User: The target is uracil-DNA glycosylase from Mycoplasmopsis cynos: MLIVLAFSTGHIKTPASLKNIFIELKKDYPNVKIGTNSLLGWAKQKILLLNSVFTVVMNQPNSHRKIGWEEFVKSIIIEIIKANENVLILTLGNQANYVLNQVLKVAKLDPKNIFKLSHPSPLGYRHSFKDSHIFKTINNRLSELKIPEIDWNL

The starting binder is a nanobody: EVQLQASGGGLVQAGGSLRLSCAASGRTFEDPIMAWFRQAPGKEREFVTAIIVRYGITSYTDSVKGRFTISRDNAKNTVYLEMNSLKPEDTAVYYCATIAGVAGSSGQVLGVEAYWGQGTQVTVSS

Predicted starting complex, target first:
Amino acid sequence: MLIVLAFSTGHIKTPASLKNIFIELKKDYPNVKIGTNSLLGWAKQKILLLNSVFTVVMNQPNSHRKIGWEEFVKSIIIEIIKANENVLILTLGNQANYVLNQVLKVAKLDPKNIFKLSHPSPLGYRHSFKDSHIFKTINNRLSELKIPEIDWNL
Amino acid sequence: EVQLQASGGGLVQAGGSLRLSCAASGRTFEDPIMAWFRQAPGKEREFVTAIIVRYGITSYTDSVKGRFTISRDNAKNTVYLEMNSLKPEDTAVYYCATIAGVAGSSGQVLGVEAYWGQGTQVTVSS
Repeated sequence: MLIVLAFSTGHIKTPASLKNIFIELKKDYPNVKIGTNSLLGWAKQKILLLNSVFTVVMNQPNSHRKIGWEEFVKSIIIEIIKANENVLILTLGNQANYVLNQVLKVAKLDPKNIFKLSHPSPLGYRHSFKDSHIFKTINNRLSELKIPEIDWNL
Repeated sequence: EVQLQASGGGLVQAGGSLRLSCAASGRTFEDPIMAWFRQAPGKEREFVTAIIVRYGITSYTDSVKGRFTISRDNAKNTVYLEMNSLKPEDTAVYYCATIAGVAGSSGQVLGVEAYWGQGTQVTVSS
């Protein structure tokens, strides 16, 4: 079974980041339906969205505690790669790419399955996320692997 | 809102075993990542183990590999942590978490935020 794993250096949930994601999606698929800001329709199609860094614990007092999030992210990605050699991984931003590079020291993945882009936030969007055609690129790679393409409709 | 209830902690001698449970209720996620973290006195909270429920993929921190096993009961929305060969170093408050994975209730939080339960104390005496 194939898992498309995408993760970023920050939240992609912000309205500005989602706007940029949907702009680029429409460039790849002009007829795509985007009826919601919820990414549940993508999540149901084996897309796992993770932040590489998370220092705030929900429903906890504000604290400077480390919560082991980076170790969690590395450990789970390593096991995903071991379980599925055809997983596609998209990193969004430099910190996500740094984390993936540490994972790749322990787990091997075909470089053709790795995609590295800037974060879609306003600060990072224009570096490499804009005009990336990432949604078509992912589906083209899935087709090369003879795996069903992702339906990007929401 | 999702609510998590961790239970099964207690006092045990070194070399002993415990089984922790984490029951999810309220608004649940379709395909969450469920995880256990722990916090020893005076230390930072640390990752222990996780399961990607949809795929049955598990991960463990090195210090617990071979001794701890995470599992899930789909019928009860419950995740278990079987802890064997316990050491005094395992003494901690154990927290379960659900990470809004592939099926989060909001697109803004899919796979990027955690909901935490109250912890359960595990004490391993020498």

How does it sit?

Expert: The structures here are modeled, so every effect on binding is a prediction. Numbering runs sequentially along each chain, without an antibody scheme.

The binder's Ile33, Phe37, Phe47, Ala50 and Ile99 gather around the target's helical Phe72. CDR2 follows that helix past Ile76 and Ile80, the framework meets the target's Lys66–Gly68 loop, and CDR3 reaches toward its Lys13 and Ala43.

User: Arg54, in CDR2, grazes the target's Lys44 and Lys46. Could R54V give a tighter hold?

Expert: No, the predicted hold is looser, so the start remains the working design. Valine grazes only Lys46, and the binder's Val112 loses the target's His11. Removing a positive charge near lysines might seem helpful, and the contacts don't clearly explain the result.

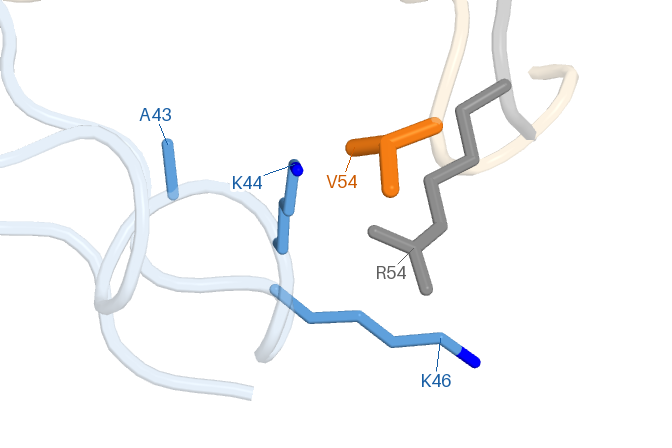
R54V beside the target's Ala43, Lys44 and Lys46, with the old side chain gray, the new one orange and target residues blue. Throughout, dashed lines are the polar contacts of just the one model drawn; a bond that most other predictions lack is treated as absent in the text.

User: Glu30, in CDR1, brushes the target's Lys44. Is binding gained or reduced with E30D?

Expert: Neither, as modeled, and the change isn't kept. The pose shifts, but aspartate preserves the charge and the light contact, which may be enough.

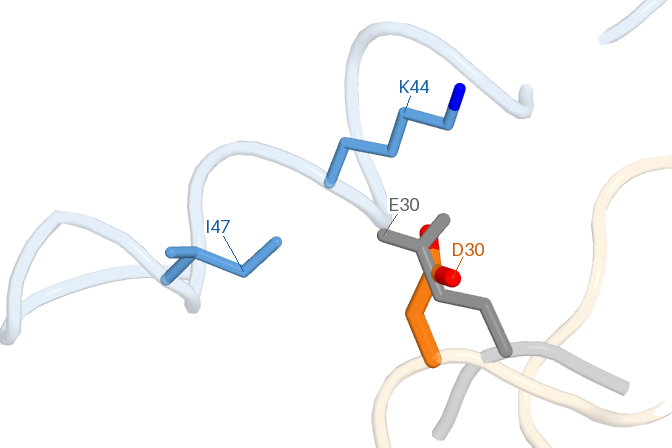
E30D with the target's Lys44 and Ile47.

User: Tyr115, in CDR3, has no lasting target contact. Does Y115I lose or gain affinity?

Expert: Predicted affinity stays similar, so tyrosine remains. Isoleucine makes no lasting contact either, suggesting this position contributes little.

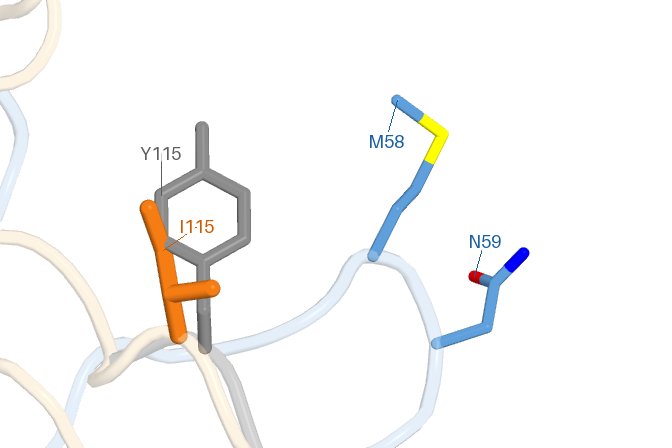
Y115I with the target's Met58 and Asn59.

User: Ala50 meets the target's Phe72 and Ile76, Val102 its Ala43, and Ala114 its Trp69. Could A50I/V102L/A114L tighten the hold?

Expert: No, it loosens in the model. Ile50 keeps its partners, Leu102 only skims Leu49, and Leu114 moves to Phe72. The binder shifts, and its Ser59 loses a hydrogen bond to the target's Ser75 backbone. The added bulk may crowd the interface, though no single change can be blamed.

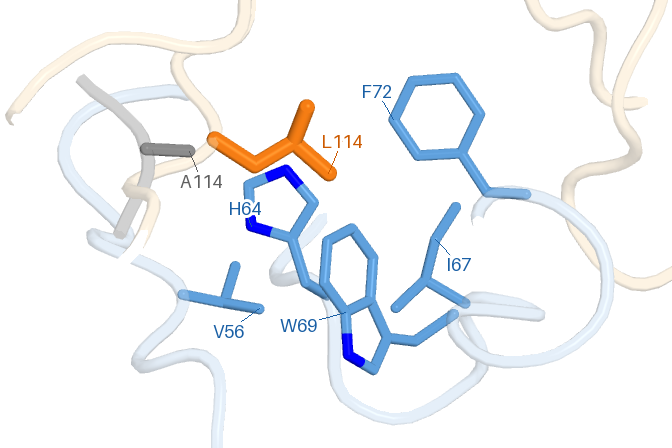
A114L among the target's Val56, His64, Ile67, Trp69 and Phe72.

User: Ile33, in CDR1, rests on the target's Leu48 and Phe72. Is binding gained or reduced with I33M?

Expert: Predicted binding is reduced. Methionine keeps Phe72 but trades Leu48 for Leu50. Compact, branched isoleucine probably fits this hydrophobic patch better than a flexible chain.

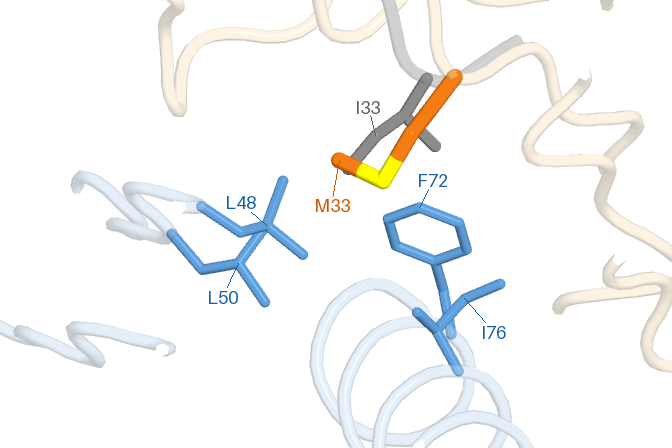
I33M with the target's Leu48, Leu50, Phe72 and Ile76.

User: Tyr55, in CDR2, lies against the target's Met1, Ile3 and Lys46. Does Y55E lose or gain affinity?

Expert: It gains predicted affinity and becomes the working design. Glutamate gives up the ring's packing and just grazes Lys46. A negative charge may suit that lysine's surroundings, although no salt bridge appears.

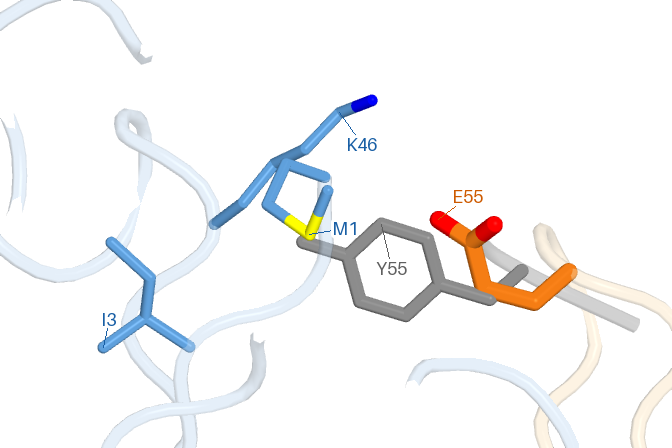
Y55E near the target's Met1, Ile3 and Lys46.

User: Ile52 contacts the target's Ile76 and Ile80, while CDR3's Val102 and Leu110 now lack steady partners. Could I52L/V102P/L110P give a tighter hold?

Expert: Yes, a tighter hold is predicted, and all three changes join Y55E in the working design. Leu52 keeps both isoleucines, Pro102 settles on the target's Leu39, Leu40 and Ala43, and Pro110 stays free. New hydrophobic packing and a stiffer loop could both help, but the credit belongs to the set.

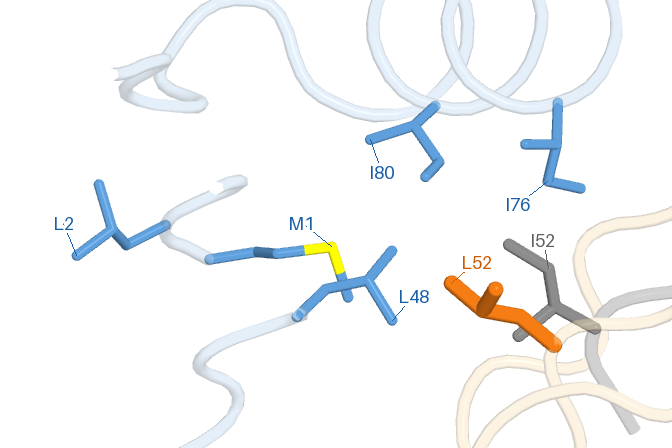
I52L with the target's Met1, Leu2, Leu48, Ile76 and Ile80.

User: Ile33 still meets the target's Leu48 and Phe72, Leu52 its Ile76 and Ile80, and CDR3's Val109 nothing steadily. Is binding gained or reduced with I33F/L52I/V109G?

Expert: Reduced, by prediction. Phe33 adds Leu50 and Ile76, Ile52 keeps its partners, and Gly109 has none. The binder's Pro102, however, exchanges Leu40 for Leu49. The larger ring or a looser loop may disturb the fit.

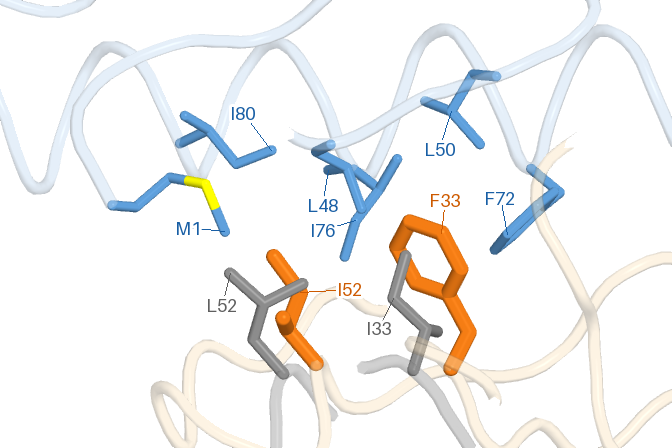
I33F/L52I with the target's Met1, Leu48, Leu50, Phe72, Ile76 and Ile80.

User: Thr58 skims the target's Glu79, Ile99 sits on its Trp69 and Phe72, and Glu113 now just brushes its Lys13. Does T58R/I99M/E113D lose or gain affinity?

Expert: It loses computed affinity, even though Asp113 forms a salt bridge with Lys13. Arg58 and Met99 retain the old contacts. The binder's Glu30 and Pro102 both leave the target's Leu40 as its Phe29 moves in, and that rearrangement may outweigh the bridge.

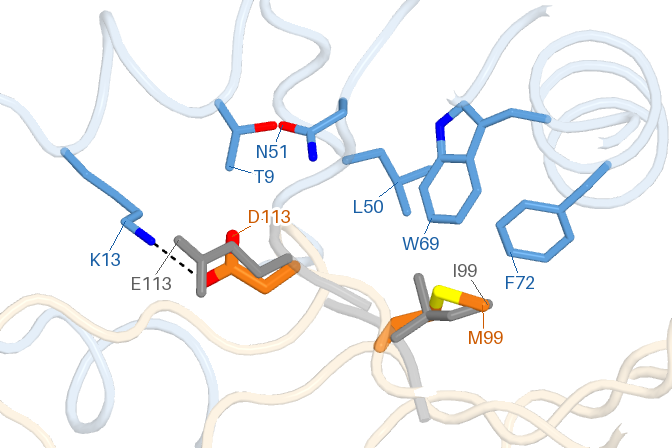
E113D/I99M with the target's Thr9, Lys13, Leu50, Asn51, Trp69 and Phe72.

User: Asp31 and Val109 have no steady partners, and Leu52 rests on the target's Ile76 and Ile80. Could D31N/L52I/V109T tighten the hold?

Expert: No, the modeled hold is looser. Asn31 grazes Ala43 and Ile47, Thr109 grazes Lys13, and Ile52 packs as before. The binder's Pro32 loses the target's Leu48, which such faint contacts may not offset.

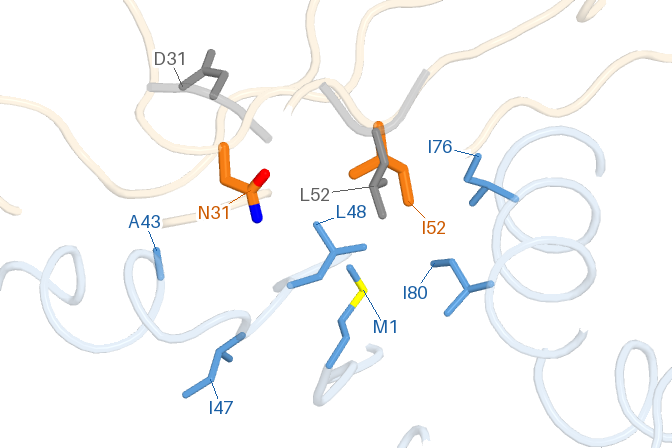
L52I/D31N with the target's Met1, Ala43, Ile47, Leu48, Ile76 and Ile80.

User: Ile57 spans the target's Glu79, Ile80 and Ala83, Ser105 brushes its Lys13, and Val109 is free. Is binding gained or reduced with I57V/S105G/V109P?

Expert: The prediction is reduced binding. Gly105 still brushes Lys13 and Pro109 stays free, but the shorter Val57 misses Ala83, and the binder's Leu52 loses Ile76. Thinner coverage of the helix is a plausible cause.

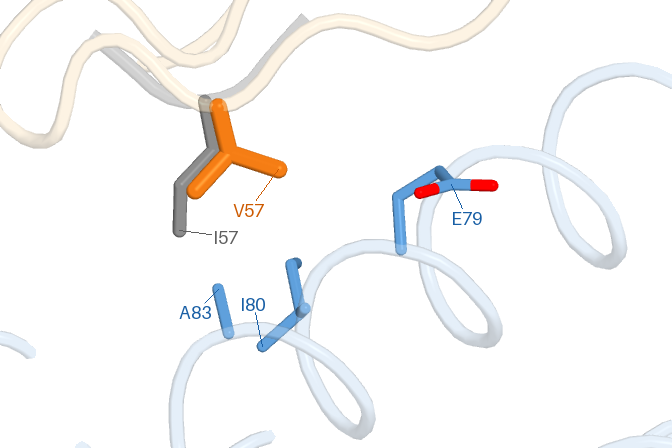
I57V against the target's Glu79, Ile80 and Ala83.

User: Pro32, in CDR1, sits on the target's Leu48, Thr58 skims its Glu79, and Val109 is free. Does P32Y/T58N/V109L lose or gain affinity?

Expert: Predicted affinity falls. Leu109 reaches Lys13, Leu18 and Leu39, and Asn58 still skims Glu79, but Tyr32 finds no partner. The binder's Arg45 also nears the target's Arg65, so repulsion may add to the lost packing.

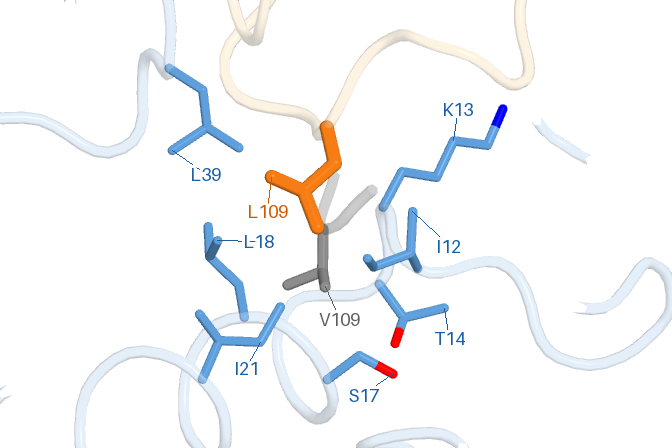
V109L among the target's Ile12, Lys13, Thr14, Ser17, Leu18, Ile21 and Leu39.

User: With Pro32 on the target's Leu48, Glu55 grazing its Lys46 and Val109 free, could P32A/E55N/V109Y give a tighter hold?

Expert: No, the predicted hold is far looser. None of the new residues keeps a steady contact, the pose shifts, and the binder's Pro102 leaves Leu40. Losing the proline's packing and the negative charge together may be especially costly.

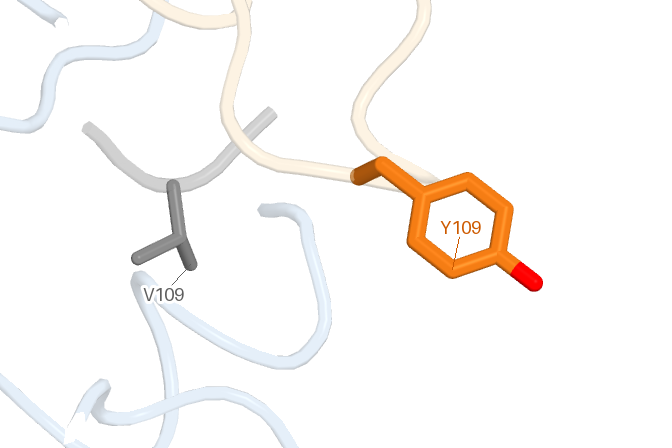
V109Y, with the old binder laid onto the new pose and no target residue close enough to draw.

User: Is binding gained or reduced with P32W alone, replacing the proline on the target's Leu48?

Expert: Reduced, in the model. Tryptophan makes no lasting contact, the binder shifts, and its Glu30 and Pro102 lose the target's Leu40. Tyrosine and alanine also missed Leu48, so proline's shape and backbone constraint probably matter more than size.

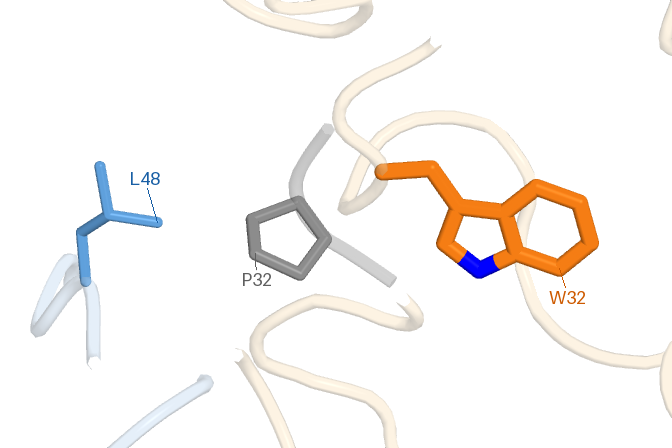
P32W beside the target's Leu48.

User: Glu55 grazes the target's Lys46, Pro102 covers its Leu39, Leu40 and Ala43, and Gln108 brushes its Lys13. Does E55S/P102R/Q108R lose or gain affinity?

Expert: It suffers a large predicted loss. All three positions lose contact, the pose moves, and the binder's Pro32 and Ile33 come off Leu48. Added positive charge likely suits neither the hydrophobic patch nor the nearby lysines.

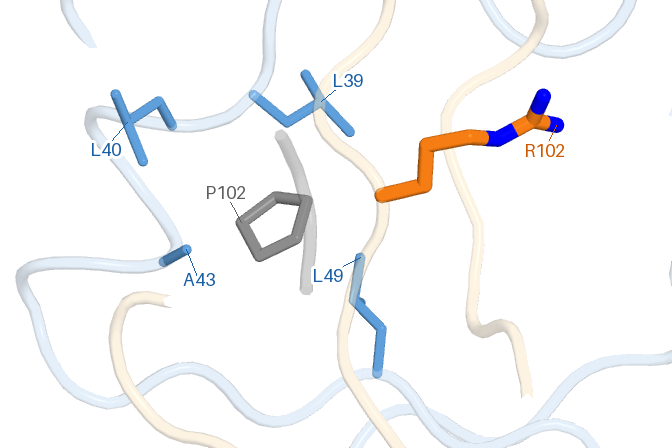
P102R with the target's Leu39, Leu40, Ala43 and Leu49.

User: Ile57 spans the target's Glu79, Ile80 and Ala83, while CDR3's Gly104 and Pro110 lack steady contacts. Could I57V/G104S/P110Y tighten the hold?

Expert: No, it is expected to loosen. Ser104 and Tyr110 find no partners. Again Val57 misses Ala83 and the binder's Leu52 loses Ile76, which points to valine without isolating it.

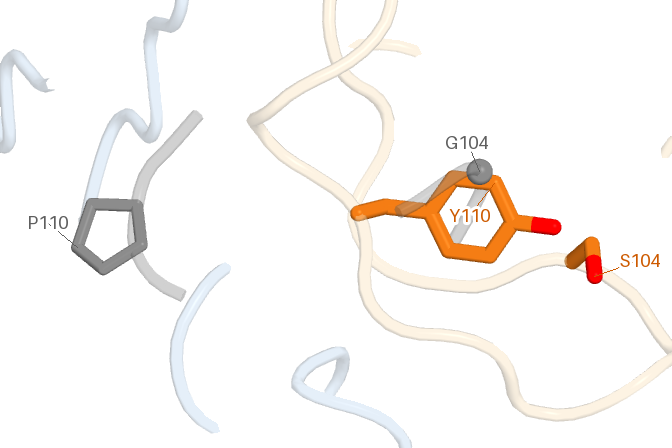
P110Y/G104S, with the old binder laid onto the new pose and no target residue near enough to draw.

User: Gly111, in CDR3, has no steady partner. Is binding gained or reduced with G111P?

Expert: Neither; predicted binding is about the same, and glycine stays. Proline rests against the target's Lys13, but this peripheral contact seems to add little.

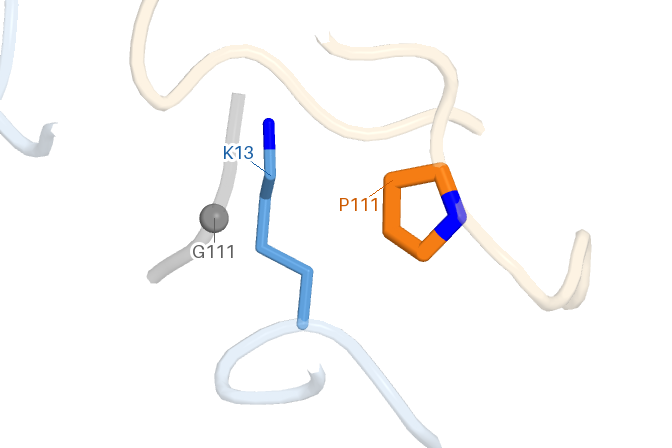
G111P near the target's Lys13, with the old binder laid onto the new pose.

User: Which design comes out best?

Expert: The one carrying I52L/Y55E/V102P/L110P, predicted to bind far better than the start, with a confidently modeled interface: EVQLQASGGGLVQAGGSLRLSCAASGRTFEDPIMAWFRQAPGKEREFVTAILVREGITSYTDSVKGRFTISRDNAKNTVYLEMNSLKPEDTAVYYCATIAGPAGSSGQVPGVEAYWGQGTQVTVSS

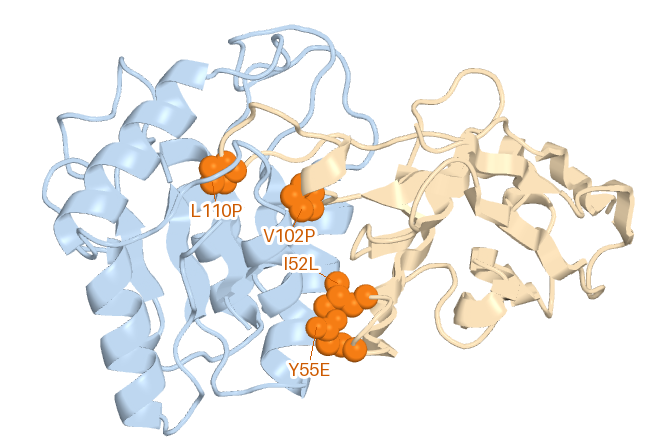
The final complex, with the target pale blue, the binder pale orange and side chains that differ from the start as orange spheres.

User: What does this target want from a binder?

Expert: The predictions favor closely fitted hydrophobic side chains. The binder's Ile33, Phe37, Phe47, Ala50 and Ile99 surround the target's Phe72, while Leu52 and the full-length Ile57 cover the helix from Ile76 to Ala83. Pro32 suits the target's Leu48, and Pro102 its Leu39, Leu40 and Ala43.

Polar residues complete the fit. The binder's Ser59 and Thr61 hydrogen-bond to the target's Ser75 and Glu71, and its Arg45 backbone to Gly68. Arg54 is favored over valine, and Glu55 over tyrosine near the target's Lys46.

The predictions discourage replacing Pro32 or Ile33 and, less certainly because those changes came in groups, shortening Ile57, crowding the Phe72 patch or adding arginines to CDR3. Extra contacts near the target's Lys13 bring no predicted gain in these designs.